# Designing a minibinder against DinB

The target is damage-inducible protein DinB from Gammaproteobacteria: MMDAFITFARYNRKMNAQIYDVCAQLDQGQLEADRGAFFGSIYCTLNHIMIADLYWLQRVTKQPSPLVDSAGEPLRIQALDQILYEQLATLSHWRSIIDDRIVACVEALAQESADLSRTLDHRLMDGSVVQFTLNKALCHWFNHQTHHRGQVTTILSQLHIDFGVTDLLLMELD

The starting binder is: SEYKIDEKILNQASKIVKKYYKKNGIMDFEEMRKLLSSYGYDFSDDDASDVFMVYLGNLLLMY

Folding the sequences together gives this model.
């Protein structure tokens, strides 16, 4: 049960490292150019993936975000499409830290034999509360990463940039 | 509970944000604060952050 989520967390970490390495070959103007994706650019899409990961990481672990600004002060999420850091190199540094935390989060849940059927409350904007299982929350979280990362690889493909192998089945995951 | 803000006030603020978002599109944190202030909600940073996190969490179900 948790083995699948460990696999996906490790896959996501590997793919993020691989895709960020490829993106580092583009200048910031190319990364920020509007390519017609849902969030416009490669760079905005990469930031959006991180925003969602920070949200779900906090929801599951109840630990604060590790992100800090250049002054060392906590960096707050203030928009769905916020640019968290202006330079890809800085975003990449934090991507690596967050990916390690996500893997550790899922491994800790497995070690605790977490009840995947337990529910999380979710407050809707009308004041009502709905419930979903931890299992479905983890599915939603990791599917969201793959969905938006697919938007990035689509743009890279349209730019004729080779981003390597994305197929999970034969990958060594660590 | 998950939020420090009073639940009734959170619900009232969230409904204002939802109504505006439905008509005018997605807001950032500062736009949300200005909207809520126009309704008389002058939240602390922590209370405004709680309202925004409810809003962000709902946006992340769609995006």
């Amino acid at each position: 049960m948790m083995d699948a989520f460990i696999t996906f967390a490790r896959y996501n970490r590997k793919m993020n490292a691989q895709i960020y390495d490829v993106c580092a070959q583009l200048d910031q103007g190319q990364l920020e150019a509007d390519r017609g994706a849902f969030f416009g650019s490669i760079y905005c899409t990469l930031n959006h993936i991180m925003i969602a990961d920070l949200y779900w990481l906090q929801r599951v672990t109840k630990q604060p975000s590790p992100l800090v600004d250049s002054a060392g002060e906590p960096l707050r999420i203030q928009a769905l499409d916020q640019i968290l850091y202006e330079q890809l190199a800085t975003l990449s540094h934090w991507r690596s830290i967050i990916d390690d935390r996500i893997v550790a989060c899922v491994e800790a849940l497995a070690q605790e034999s977490a009840d995947l059927s337990r529910t999380l409350d979710h407050r809707l904007m009308d004041g009502s509360v709905v419930q979903f299982t931890l299992n479905k929350a983890l599915c939603h979280w990791f599917n969201h990463q793959t969905h938006h990362r697919g938007q990035v690889t689509t743009i890279l493909s349209q730019l004729h940039i080779d981003f390597g192998v994305t197929d999970l089945l034969l990958m060594e995951l660590d | 509970s998950e939020y420090k803000i009073d639940e009734k006030i959170l619900n009232q603020a969230s409904k204002i944000v939802k109504k505006y978002y439905k008509k005018n599109g997605i807001m950032d944190f500062e736009e949300m604060r200005k909207l809520l202030s126009s309704y008389g909600y002058d939240f602390s940073d922590d209370d405004a952050s709680d309202v925004f996190m409810v809003y962000l969490g709902n946006l992340l179900l769609m995006y």

All structures and binding outcomes here are computational predictions, and none has been measured.

1. My guess is that the binder substitutions E2→M, E7→H, F52→A and L60→M together weaken binding greatly. In the starting design, E2 and E7 form salt bridges with the target's R59 and R123, F52 rests on its Q78, and L60 nestles among its A52, Y55 and L80. The variant cannot be placed reliably on the target, and no single substitution can be blamed.

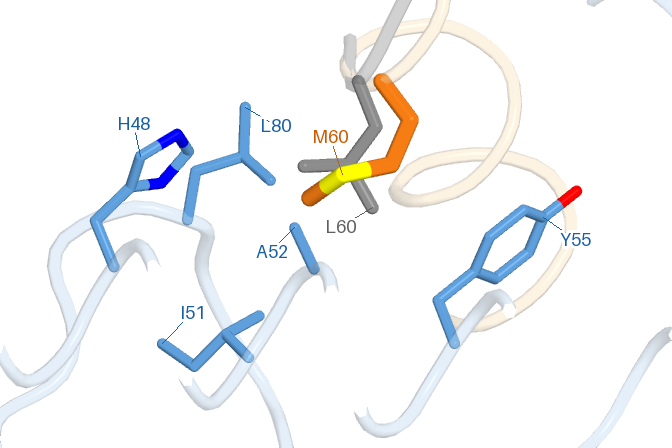
L60→M near target A52, Y55 and L80, with the old side chain gray, the new one orange and target residues blue. Here and below, any dashes link polar atoms that lie close in one sampled model; some don't hold up in repeat predictions, and the text doesn't count them.

2. Here is the prediction for S14→E, K15→S, F29→I and D46→N: binding is sharply down. Binder S14 and K15 ordinarily meet the target's M125–D126 loop, while F29 lies against target Q78 and D46 grazes target R76. No dependable complex emerges. A charged glutamate may suit the greasy M125 poorly, but that effect is not isolated.

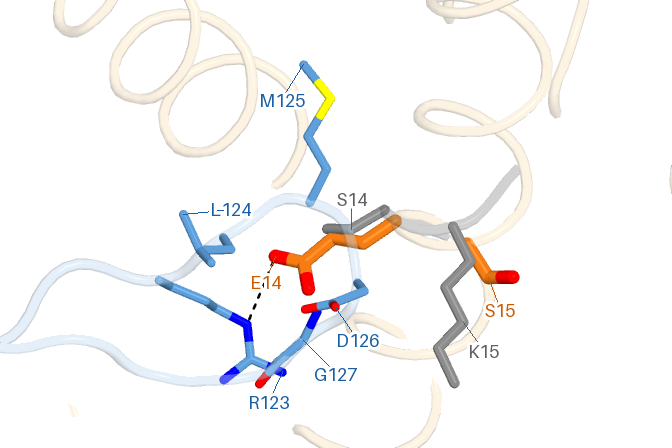
S14→E and K15→S beside target M125 and D126.

3. The combination E7→Q, D28→E, L60→I and L61→A is likely, relative to the current lead, very detrimental to binding. Neutral Q7 hydrogen-bonds to target R123 but cannot form a salt bridge, and E28 only brushes target Q78 and A79. I60 reaches target W56 but loses L80 and the backbone hydrogen bond to H140. The short A61 no longer rests on target H122.

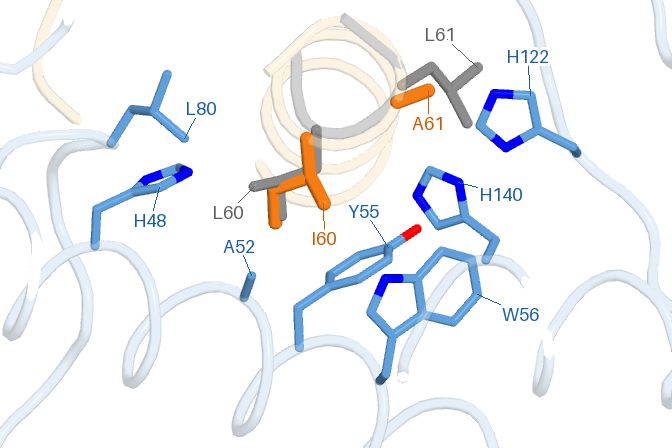
L60→I and L61→A among target Y55, W56, L80, H122 and H140.

4. Against the current lead, the variant with E2→D, E7→D, F52→H and L60→F loses heavily on predicted affinity. The aspartates keep their charge but have less reach toward the target's arginines, while position 52 becomes more polar and position 60 bulkier. Without a credible bound structure, these remain only possible causes.

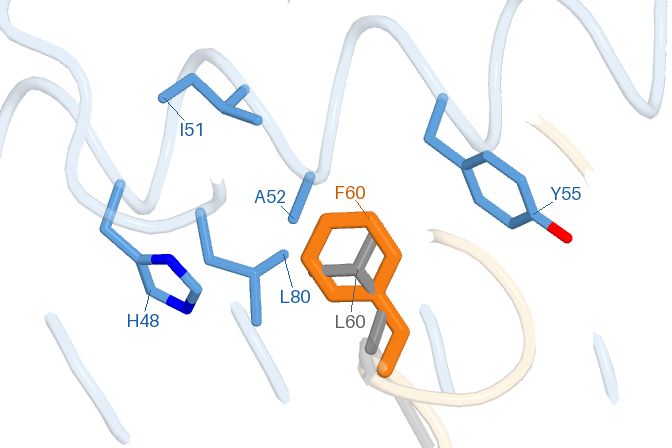
L60→F near target I51, A52, Y55 and L80.

5. With the current lead as the baseline, E2→K, M53→Q, G57→A and L60→F lower computed affinity steeply. K2 forfeits the salt bridge to target R59, and Q53 leaves target Y55, which A57 now touches. F60 keeps the leucine's contacts and adds target I51, so a ring can fit here. However, the binder's first helix loses contacts with target R123, M125 and G127, which may outweigh that gain.

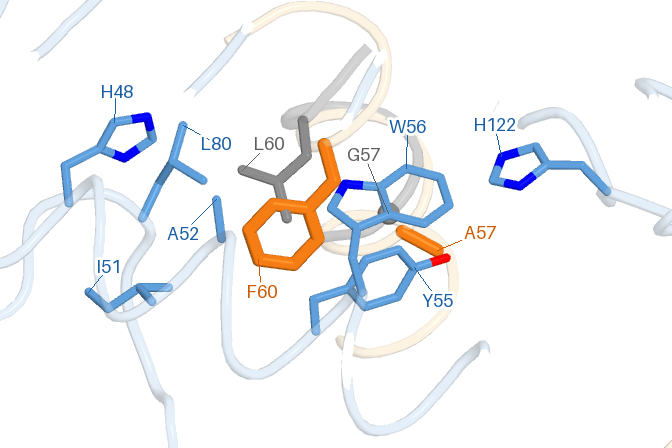
L60→F and G57→A near target I51, A52, Y55 and L80.

6. I expect L10→K to weaken binding. The binder's leucine lies against target R123, whereas the lysine finds no lasting partner. The E2 salt bridge to target R59 and the packing of E7 on R123 also disappear. Plausibly, leucine supports the arginine's hydrocarbon stem, while lysine brings an unwelcome like charge.

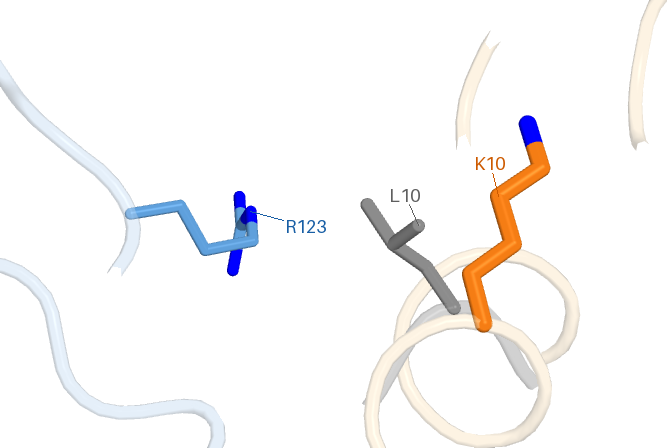
L10→K beside target R123.

7. For V54→Q, the forecast is that binding goes down. Both side chains touch target R123, and the variant even gains contacts, including a salt bridge from binder D46 to target R76. Yet binder E7, N11 and S14 lose their packing along the target's R123–G127 stretch. The longer, polar glutamine may unsettle the neighboring first helix.

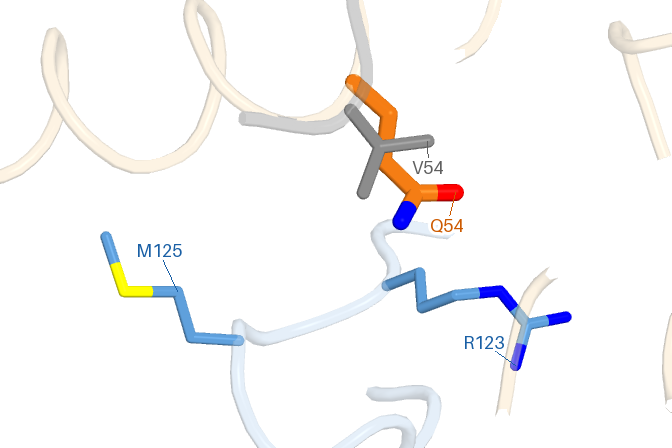
V54→Q beside target R123 and M125.

8. Together, E7→R, I26→R, S49→G and Y63→E are likely detrimental to binding. R7 puts a positive charge beside target R123, replacing a salt bridge with probable repulsion. E63 still hydrogen-bonds to target H48, H144 and H148, but lacks the tyrosine's packing on F38 and L80. Binder positions 26 and 49 remain marginal contacts.

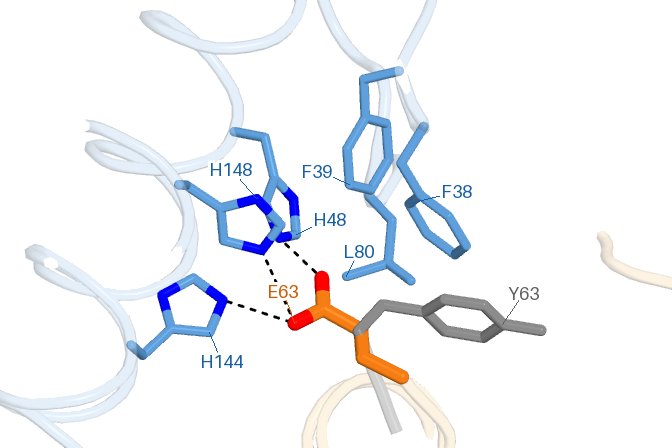
Y63→E among target F38, H48, L80, H144 and H148.

9. The F52→L variant loses to the current lead on predicted affinity by a wide margin. This lone substitution removes the ring resting on target Q78 and leaves no convincing bound arrangement. Hydrophobicity alone seems insufficient: this target loop may need a broad, flat partner. The same need could contribute to the earlier results with alanine and the smaller histidine ring.

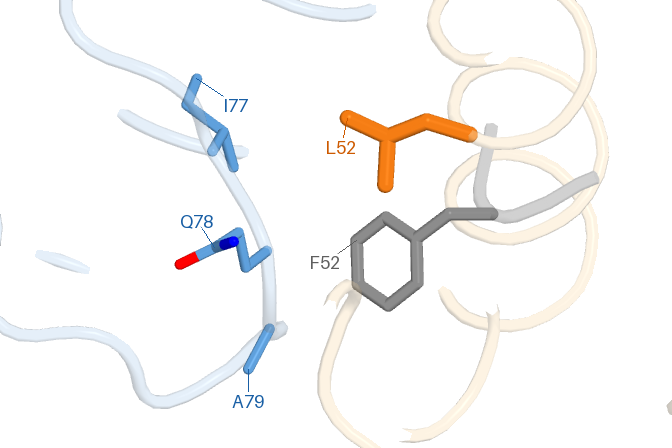
F52→L beside target I77, Q78 and A79.

10. Taking the current lead as the baseline, S49→D, V54→I, Y55→K and N58→Q greatly lower expected affinity. In the lead, binder V54, Y55 and N58 cover the target's R123–M125 segment, and S49 skims its R76. The variant has no trustworthy docked structure. Replacing an aromatic neighbor of M125 with a charge is one possible cause among several.

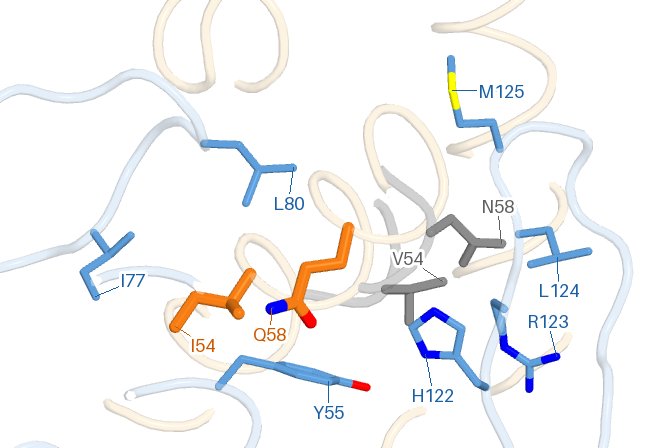
N58→Q and V54→I near target R123, L124 and M125.

11. My estimate is that E7→A, V17→T, D28→S and F52→A weaken binding severely. They alter the binder's partners for target R123, M125, A79 and Q78, respectively, and the complex becomes too uncertain to interpret. Losing the F52 ring could suffice, judging by variant 9.

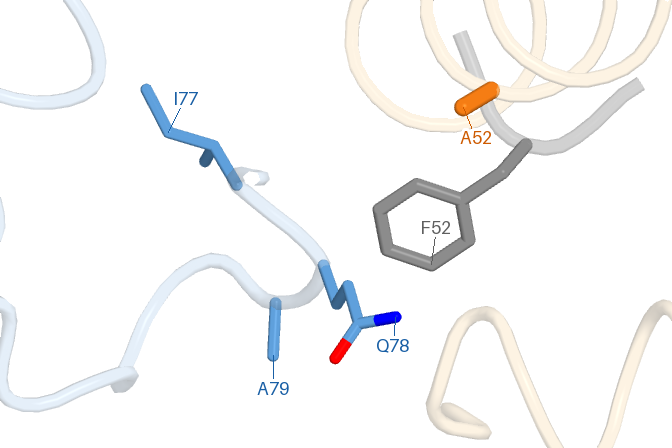
F52→A beside target I77, Q78 and A79.

12. The call for S49→H is that predicted binding goes up. Serine hardly reaches target R76, whereas histidine lies against it and hydrogen-bonds to the backbone of target I77. Binder D46 also gains a salt bridge to R76, and F52 extends onto target A79. The larger side chain appears to secure this loop. This variant becomes the current lead.

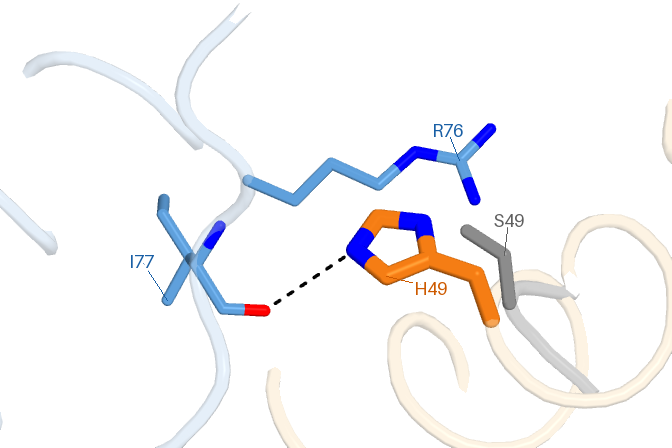
S49→H beside target R76 and I77.

13. Relative to the current lead, S1→L, N11→A, V54→Y and L61→Q are likely very harmful to binding. L1 merely grazes target R59, Y54 stays on target R123, and Q61 adds a hydrogen bond to target H122. However, A11 loses its hold on R123 and G127, and binder E7, S14 and K15 shed contacts nearby. As in variant 7, a larger residue at 54 may disturb the first helix.

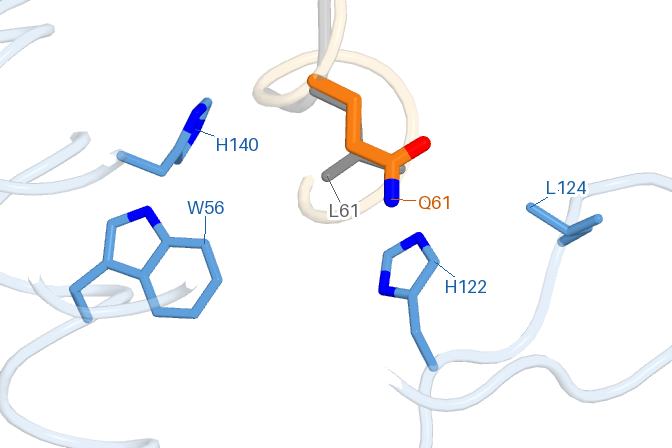
L61→Q near target W56, H122, L124 and H140.

14. Against the current lead, the variant with N11→I, H49→G, F52→Y and N58→V roughly ties on modelled affinity. I11 and V58 retain packing but give up hydrogen bonds to target R123, and G49 leaves the target altogether. Y52 keeps a large ring on target Q78 and adds hydrogen bonds to the Q78 and A79 backbone, while binder G57 gains one to target H122. Gains and losses may cancel, and the lead stays.

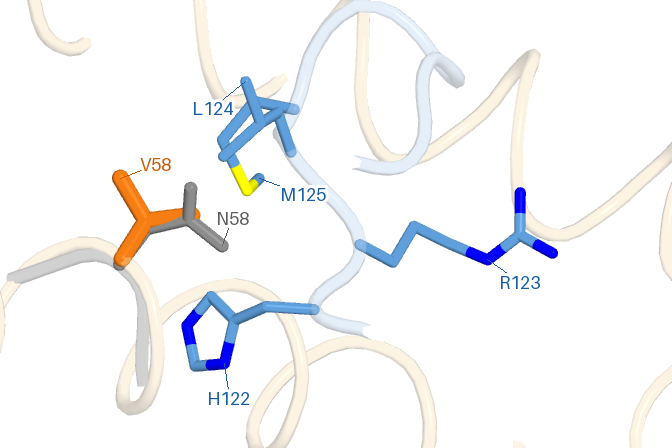
N58→V beside target R123, L124 and M125.

15. From the current lead's baseline, K18→L, E31→Q, Y39→N and F43→L raise predicted affinity. Only position 18 touches the target, where leucine covers both M125 and D126, perhaps suiting the methionine better than lysine does. Binder F52 reaches target I77, and G57 and N58 gain hydrogen bonds to target H122 and M125. Some contacts lapse, including the H49 bond to I77. The credit belongs to the group, and all four substitutions enter the new lead.

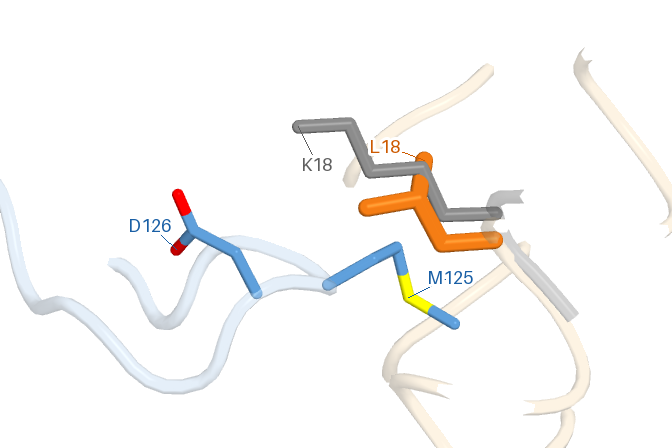
K18→L beside target M125 and D126.

16. My guess is that M62→I leaves binding essentially unchanged. Neither methionine nor isoleucine makes lasting contact with the target, which probably explains the indifference. The substitution is not carried forward.

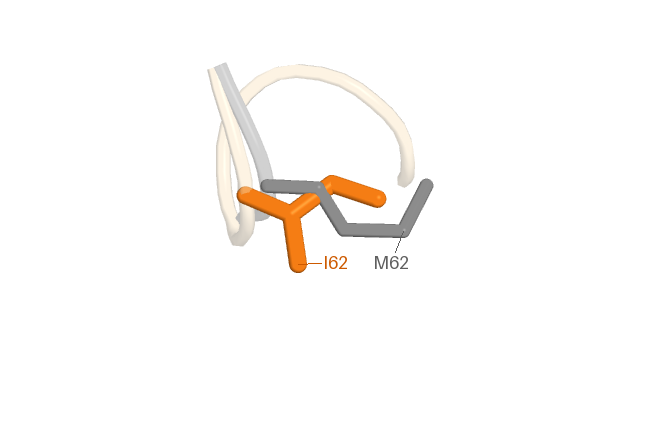
M62→I, with no target residue close enough to be drawn.

The best design is variant 15, which carries K18→L, E31→Q, Y39→N, F43→L and S49→H and is predicted to bind better than the starting binder: SEYKIDEKILNQASKIVLKYYKKNGIMDFEQMRKLLSSNGYDLSDDDAHDVFMVYLGNLLLMY

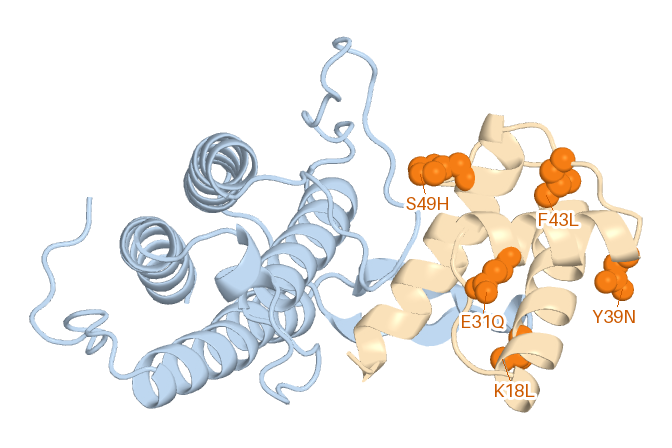
The final complex, with the target pale blue, the binder pale orange and side chains that differ from the start as orange spheres.

Along the target's R76–L80 loop, the predictions favor a large aromatic ring at binder position 52, either phenylalanine or possibly tyrosine, and histidine over serine at 49, with D46 pairing with R76. Along the target's H122–G127 segment, they favor leucine at 10 and compact valine at 54 against R123, with glutamate at 7 supplying the opposite charge. Target M125 is surrounded by the binder's uncharged S14, V17, L18, Y55 and N58.

The best design also keeps E2 paired with target R59, L60 against target A52, Y55 and L80, and Y63 beside target F38 and the histidine cluster, although none of these is tested alone. The predictions argue against positive charge near R123, a long polar residue at 54, and trading the ring at 52 for an aliphatic side chain.